Tuning a nanobody against an antibiotic biosynthesis monooxygenase

A proline, the first of two in a row, sits near the end of a loop linking a helix to a strand in our target, an antibiotic biosynthesis monooxygenase from Leptolyngbyales.

Target sequence: MTDFNDCLNHRIAQVAIGEFHAGTFAEAKRLYDEAVSTYGEGFKEAYLLQEQGTDKGISVILWDSEDSMKANVNDAYKSILKKLLPLFVSPPSLRTYEVVSEVRASEAEESQAEASKV

The binder is a 123-residue nanobody, which begins without a reliable placement on the target.

Starting sequence: EVQLVESGGGLVKPGGSLRLSCAASGFPLGRFSMAWFRQAPGKEREFVSAISWGGGTYYADSVKGRFTISRDNAKNSLYLQMNSLRAEDTAVYYCAALFFQQPVYTPENMNVWGQGTLVTVSS

Co-folded model of the target and the binder:
Amino acid sequence: MTDFNDCLNHRIAQVAIGEFHAGTFAEAKRLYDEAVSTYGEGFKEAYLLQEQGTDKGISVILWDSEDSMKANVNDAYKSILKKLLPLFVSPPSLRTYEVVSEVRASEAEESQAEASKV
Amino acid sequence: EVQLVESGGGLVKPGGSLRLSCAASGFPLGRFSMAWFRQAPGKEREFVSAISWGGGTYYADSVKGRFTISRDNAKNSLYLQMNSLRAEDTAVYYCAALFFQQPVYTPENMNVWGQGTLVTVSS
């Protein structure tokens, strides 16, 4: 058996975990979306997760490399981050991970009705 | 609006003491890691001292035993007590806030900066 996926990419995941003041998650989301919109080369995708029924959130941002992630810390990003500061009840954690396994859904997911049988 | 405003700088003789203050507005200072940096003429901004959001304190080797960082959460203020001052302590001193829980105190990691206050140590 030799068909292991040989396309492992050592992408970087930046994960932030925090809690927002009550009633501020919607504003935090708007600012998050604005900050993500500033990202350029090396940015892949971003997820902002909310634990249902709470103000706890998790951000996962995927990058091609640590260098590209650092290159996207610019003045626009910094300005938006300052607006996010007062929305948190305490400092969010921020950690960087190497992506060591990535599995995506199949590309071919169509159901077809058989028109007839012979 | 998130702001940090330093005060308490001035002229002092070698061996003297000075207390710097940093007033924070727009966020609760005591819930974040805070730091002092300084920049001497013609030099890069360098780390002086930090107090983590959990209360741990850190000092550059050049100031250990002479400087003391503290904060007063009720006044939303950070302080740097500087004793036994030397000519090489002459610099603009900056207050800074670190938004995330990270152990590294470099200028590039700080998220909010004050405007600075000048400390001159001279005869």
């Amino acid at each position: 058996m030799t068909d292991f996926n040989d396309c492992l990419n050592h992408r970087i995941a930046q994960v932030a975990i925090g809690e927002f003041h009550a009633g501020t998650f919607a504003e935090a989301k708007r600012l998050y979306d604005e900050a993500v919109s500033t990202y350029g080369e090396g940015f892949k995708e971003a997820y902002l997760l909310q634990e249902q029924g709470t103000d706890k959130g998790i951000s996962v941002i995927l990058w091609d490399s640590e260098d590209s992630m650092k290159a996207n810390v610019n003045d626009a990003y910094k300005s938006i981050l300052k607006k996010l500061l007062p929305l948190f009840v305490s400092p969010p954690s921020l950690r960087t991970y190497e992506v060591v396994s990535e599995v995506r859904a199949s590309e071919a997911e169509e159901s077809q009705a058989e028109a007839s049988k012979v | 609006e998130v702001q940090l405003v330093e005060s308490g700088g001035g002229l002092v003789k070698p061996g003297g003491s000075l207390r710097l203050s940093c007033a924070a507005s727009g966020f609760p200072l005591g819930r974040f890691s805070m730091a002092w940096f300084r920049q001497a003429p013609g030099k890069e901004r360098e780390f002086v001292s930090a107090i983590s959001w959990g209360g741990g304190t850190y000092y550059a080797d050049s100031v250990k035993g002479r400087f003391t960082i503290s904060r007063d959460n009720a006044k939303n203020s950070l302080y740097l007590q500087m004793n036994s001052l030397r000519a090489e302590d002459t610099a603009v001193y900056y207050c800074a806030a670190l938004f995330f829980q990270q152990p590294v105190y470099t200028p590039e990691n700080m998220n909010v900066w004050g405007q600075g206050t000048l400390v001159t140590v001279s005869s």

All structures and binding outcomes here are computed rather than measured. Residues are numbered sequentially along each chain, not by an antibody scheme, and every change is in the binder.

1. Binder Q101 lies in CDR3, with no contacts that can be assigned. Is binding impaired by Q101F? Result: Yes, predicted binding is impaired. With an aromatic ring replacing the polar amide, the placement stays uncertain, so contacts offer no explanation. The starting design stays.

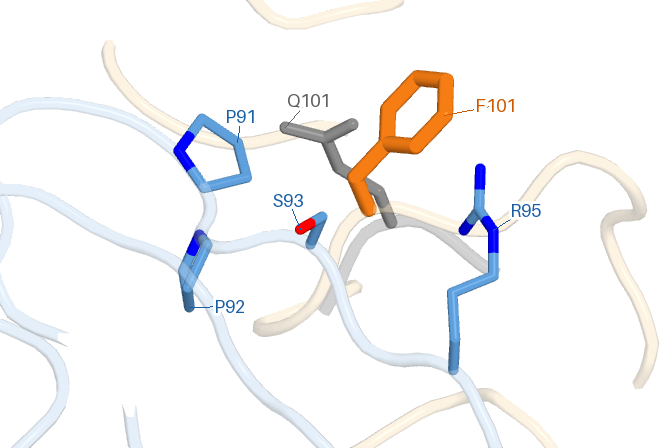
Q101F near target P91, P92, S93 and R95, with the old side chain gray, the new one orange and target residues blue. Throughout, dashed lines are the polar contacts of just the one model drawn; a bond that most other predictions lack is treated as absent in the text.

2. Binder F100, also in CDR3, likewise has no known partners. What's the likely effect of F100Y+Q101V, which adds a hydroxyl to the ring and makes its neighbor small and nonpolar? Result: Likely a loss in binding. This candidate also lacks a dependable pose, and neither change can be blamed alone. Both are dropped.

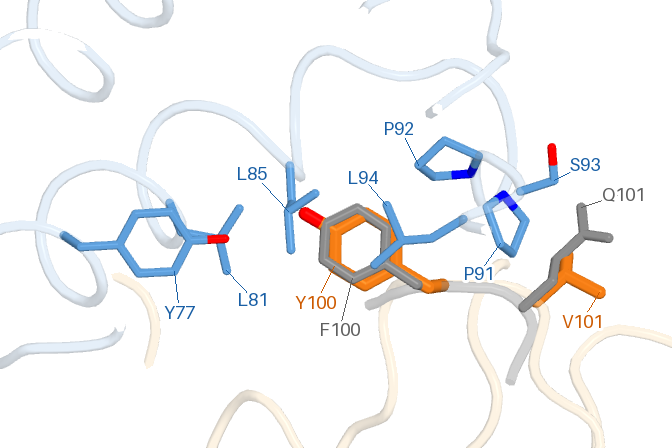
F100Y+Q101V with target Y77, L81, L85 and P91 through L94.

3. Binder G26 sits in CDR1, its contacts as uncertain as those of F100. Can you assess whether G26L+F100V damages binding? Result: It does; predicted binding suffers. Losing glycine's flexibility or phenylalanine's bulk could matter, but there is no trustworthy structure to consult. The start remains the best design so far.

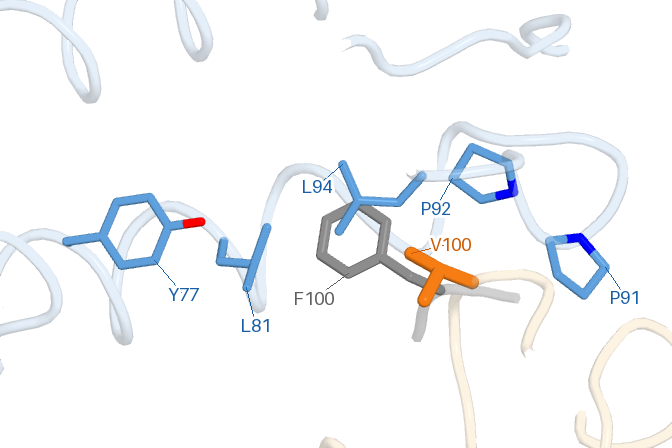
F100V with target Y77, L81, P91, P92 and L94.

4. Binder R31 in CDR1 and W53 in CDR2 have no established contacts either. Can you tell whether R31H+W53Y damages the interface? Result: No, it likely benefits binding, and both changes are kept. A credible pose appears, with H31 hydrogen-bonding to the backbone of target V89 and Y53 resting against target P91. Aromatic faces often suit proline rings, though either change could be responsible.

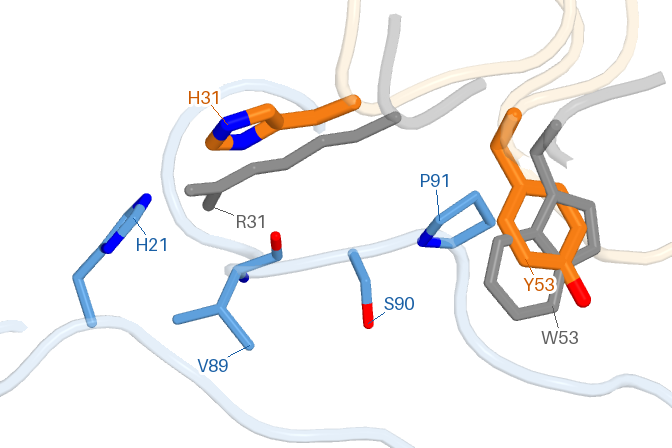
R31H+W53Y with target H21, V89, S90 and P91.

5. In this pose, binder G26 grazes target P86, while F100 lies against target L81, P92 and L94. Is the G26L+F100Q candidate a stronger binder? Result: No, it is predicted to be far weaker and is discarded. Its placement becomes uncertain. A polar amide probably suits that hydrophobic patch poorly, although G26L may contribute.

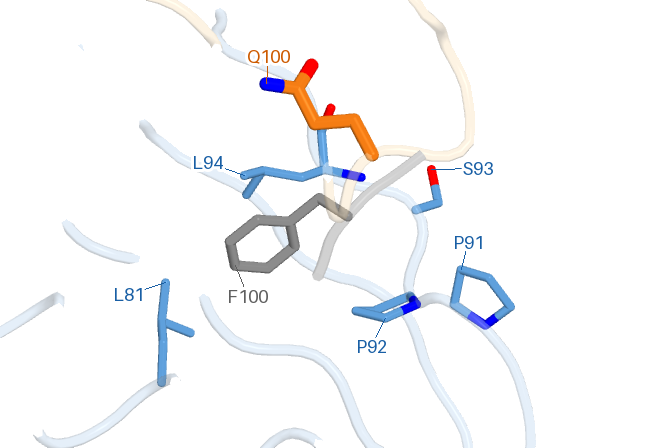
F100Q with target L81 and P91 through L94.

6. Binder F99 in CDR3 meets target L81, L84, L85, F88 and P92, overlapping the patch under F100. Is binding impaired by F99Y+F100W? Result: Yes, modelled binding is impaired, and the pair is dropped. No clear pose remains. Both side chains grow and gain a polar group, which this nonpolar surface may not accommodate.

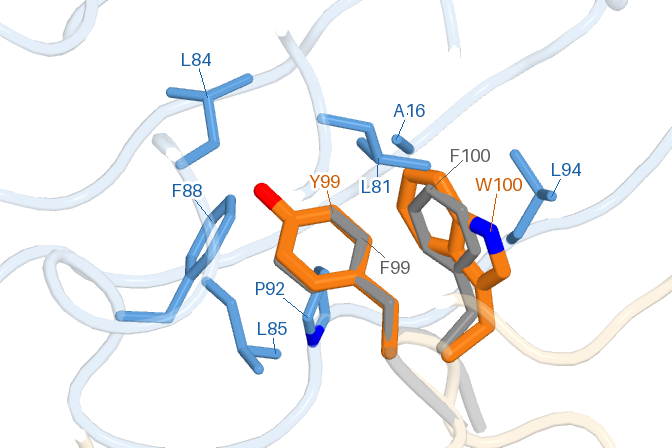
F99Y+F100W with target A16, L81, L84, L85, F88, P92 and L94.

7. Binder F99 therefore still faces that leucine-rich cluster. What's the likely effect of F99L? Result: Likely a gain in binding, and the change is carried forward. L99 retains target L81, L85, F88 and P92 but gives up L84. A smaller, branched hydrocarbon may fit here more comfortably than a flat ring.

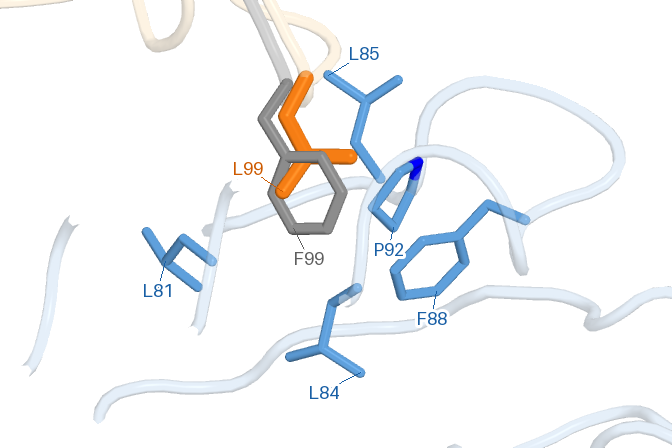
F99L with target L81, L84, L85, F88 and P92.

8. Binder F32 in CDR1 touches target L85 and P91. Can you assess whether F32W damages binding? Result: It doesn't; predicted binding improves, and W32 stays. The larger ring keeps both partners and adds target F88, S90 and P92. This broader coverage apparently outweighs the loss of binder F27's contact with target P86 and of H31's hydrogen bond to target V89.

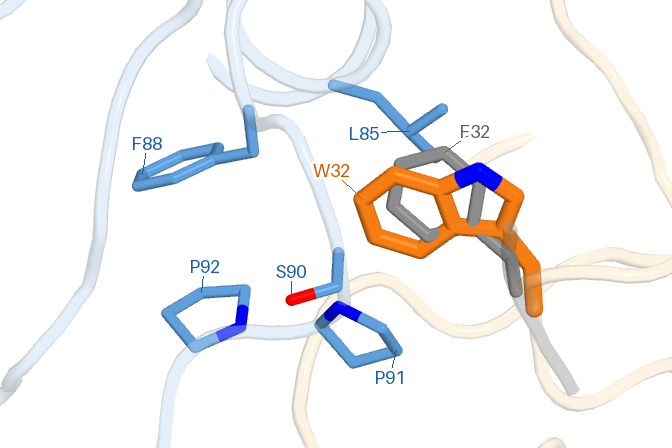
F32W with target L85, F88, S90, P91 and P92.

9. In CDR3, binder Q102 brushes target L94 and R95, and V112 leans on target K82. Can you tell whether Q102M+V112Y damages the interface? Result: Yes, binding likely suffers badly, and neither change is kept. The nanobody can no longer be placed reliably. Tyrosine might crowd the target helix, or the glutamine's polar group might be missed.

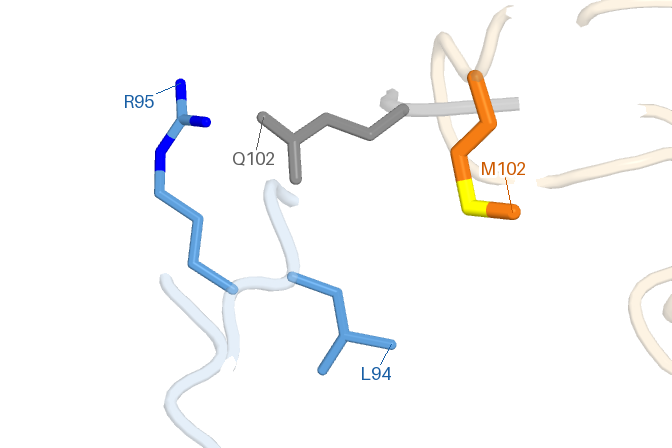
Q102M, laid onto the earlier design's pose, with target L94 and R95.

10. Binder Q101 runs along target P91, P92 and S93, hydrogen-bonding to the backbone of P91 while its own backbone bonds with that of P92. Is the Q101W candidate a stronger binder? Result: No, it is predicted to be much weaker, so Q101 stays. The pose becomes doubtful. A bulky ring probably cannot reproduce glutamine's fit and hydrogen bonding, which also agrees with Q101F.

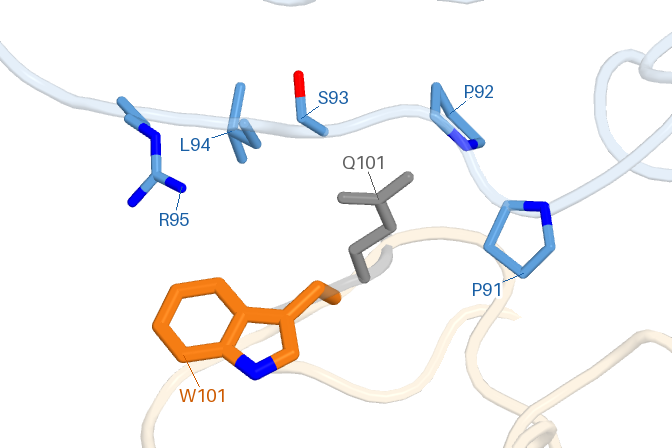
Q101W, laid onto the earlier design's pose, with target P91 through R95.

11. Binder V112 still rests on target K82. Is binding impaired by V112A? Result: No, predicted binding is preserved. Alanine also reaches K82, suggesting that a small nonpolar side chain suffices. With no clear gain, the best design so far keeps valine.

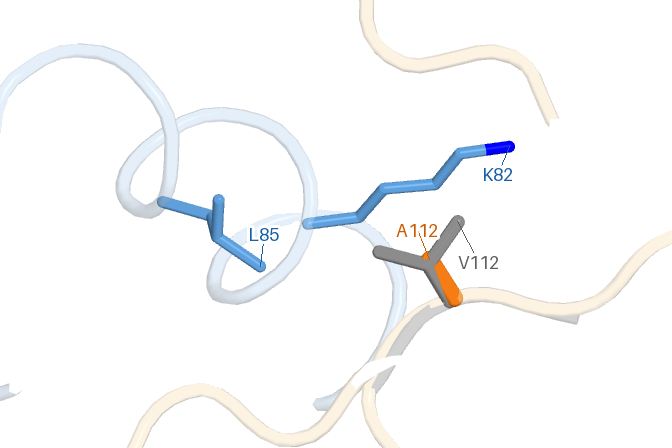
V112A with target K82 and L85.

12. Binder W32 spans target L85, F88, S90, P91 and P92. What's the likely effect of W32R? Result: Likely a large loss in binding, so tryptophan remains. No convincing pose survives. Arginine brings a charge to a mostly nonpolar surface and probably cannot supply the ring packing that phenylalanine offers and tryptophan extends.

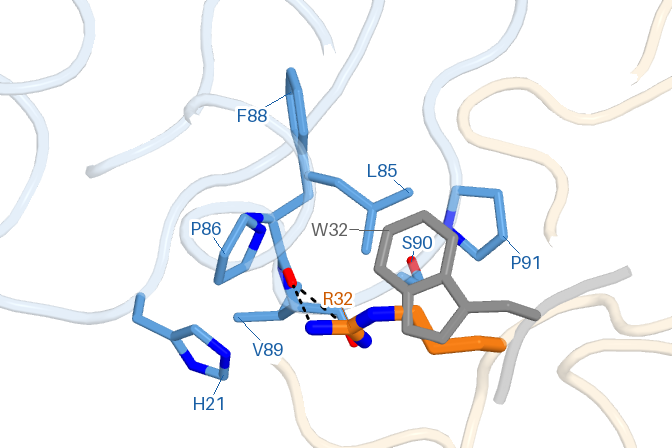
W32R with target H21, L85, P86 and F88 through P91.

13. Binder H31 now only skims target V89 and P91, while Y53 sits against P91. Can you assess whether H31R+Y53W, restoring both starting residues, damages binding? Result: It doesn't; computed binding is stable, though the pair is not adopted. R31 hydrogen-bonds to the backbone of target V89, and W53 covers P91. The advantage seen in candidate 4 seems to fade once L99 and W32 are present.

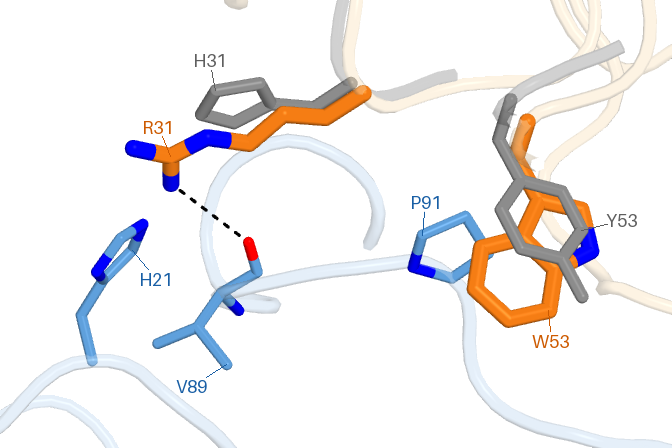
H31R+Y53W with target H21, V89 and P91.

14. Binder Y53 contacts target P91, but its CDR2 neighbor G54 has no lasting partner. Can you tell whether Y53W+G54I damages the interface? Result: No, binding likely holds. W53 meets the same proline, and I54 finds no consistent contact. Either ring appears to serve at position 53, and the best design so far is unchanged.

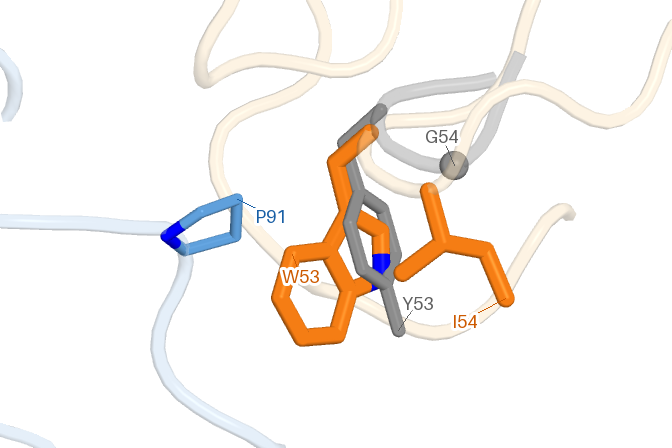
Y53W+G54I with target P91.

15. Binder H31 still lies at the edge of target V89 and P91, and G54 remains unengaged. Is the H31R+G54I candidate a stronger binder? Result: Yes, it is predicted to be stronger, and both changes are kept. R31 hydrogen-bonds to the backbone of target V89, I54 makes no persistent contact, and binder W32 loses touch with target P92. The hydrogen bond may help, but it also appears in candidate 13 without a gain, so contacts do not fully explain this result.

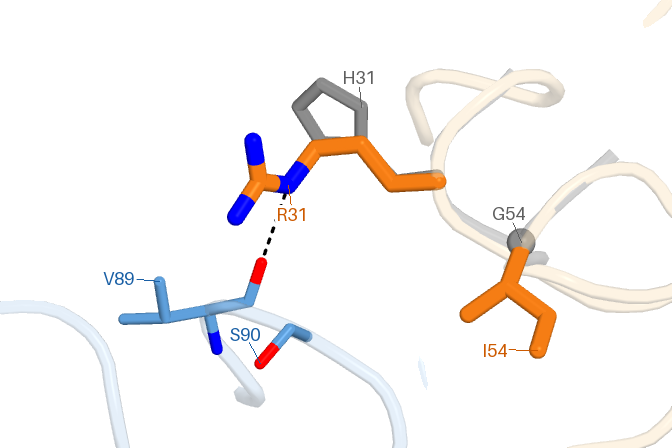
H31R+G54I with target V89 and S90.

16. Binder R31 bonds to the backbone of target V89, and F100 presses on target P92 and L94. Is binding impaired by R31V+F100P? Result: Yes, predicted binding is severely impaired, and the pair is rejected. The placement is again unreliable. Valine's side chain cannot hydrogen-bond, while proline removes the aromatic ring and constrains CDR3, so either could be at fault.

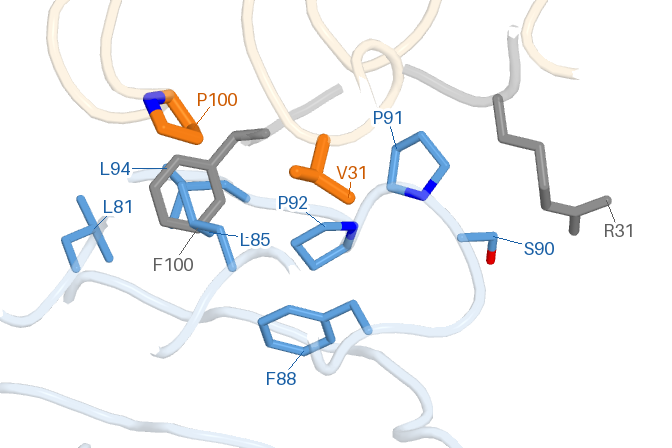
R31V+F100P with target L81, L85, F88, S90, P91, P92 and L94.

The best design overall is candidate 15, which carries F32W+W53Y+G54I+F99L relative to the start. It has a confidently modelled interface and far better predicted binding than the starting design.

Final sequence: EVQLVESGGGLVKPGGSLRLSCAASGFPLGRWSMAWFRQAPGKEREFVSAISYIGGTYYADSVKGRFTISRDNAKNSLYLQMNSLRAEDTAVYYCAALLFQQPVYTPENMNVWGQGTLVTVSS

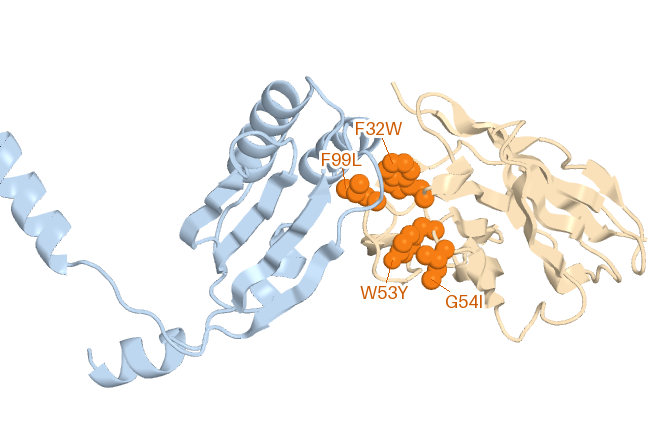
The final complex, with the target pale blue, the binder pale orange and side chains that differ from the start as orange spheres.

The predictions favor a binder that covers the target's hydrophobic surface from L81 and L85 through F88 to P91, P92 and L94. On the binder, that means a broad aromatic ring at 32 and a compact, branched leucine at 99, each supported by a single change. Tyrosine or tryptophan at 53 can cover target P91. Phenylalanine is favored at 100, although its replacements all come paired with other changes.

The predicted interface also uses hydrogen bonds to the target's backbone, from binder R31 to V89, Q101 to P91 and P92, and Q102 to L94. Along the target helix, binder V2 and F27 add packing, and valine or alanine at 112 suffices against target K82. Binder I54 accompanies a gain only alongside R31 and has no clear interface role.

The predictions argue most directly against arginine at binder position 32 and aromatic rings at 101. Paired changes also counsel caution with larger, more polar rings at 99 and 100, small or polar residues at 100, and bulk at 112.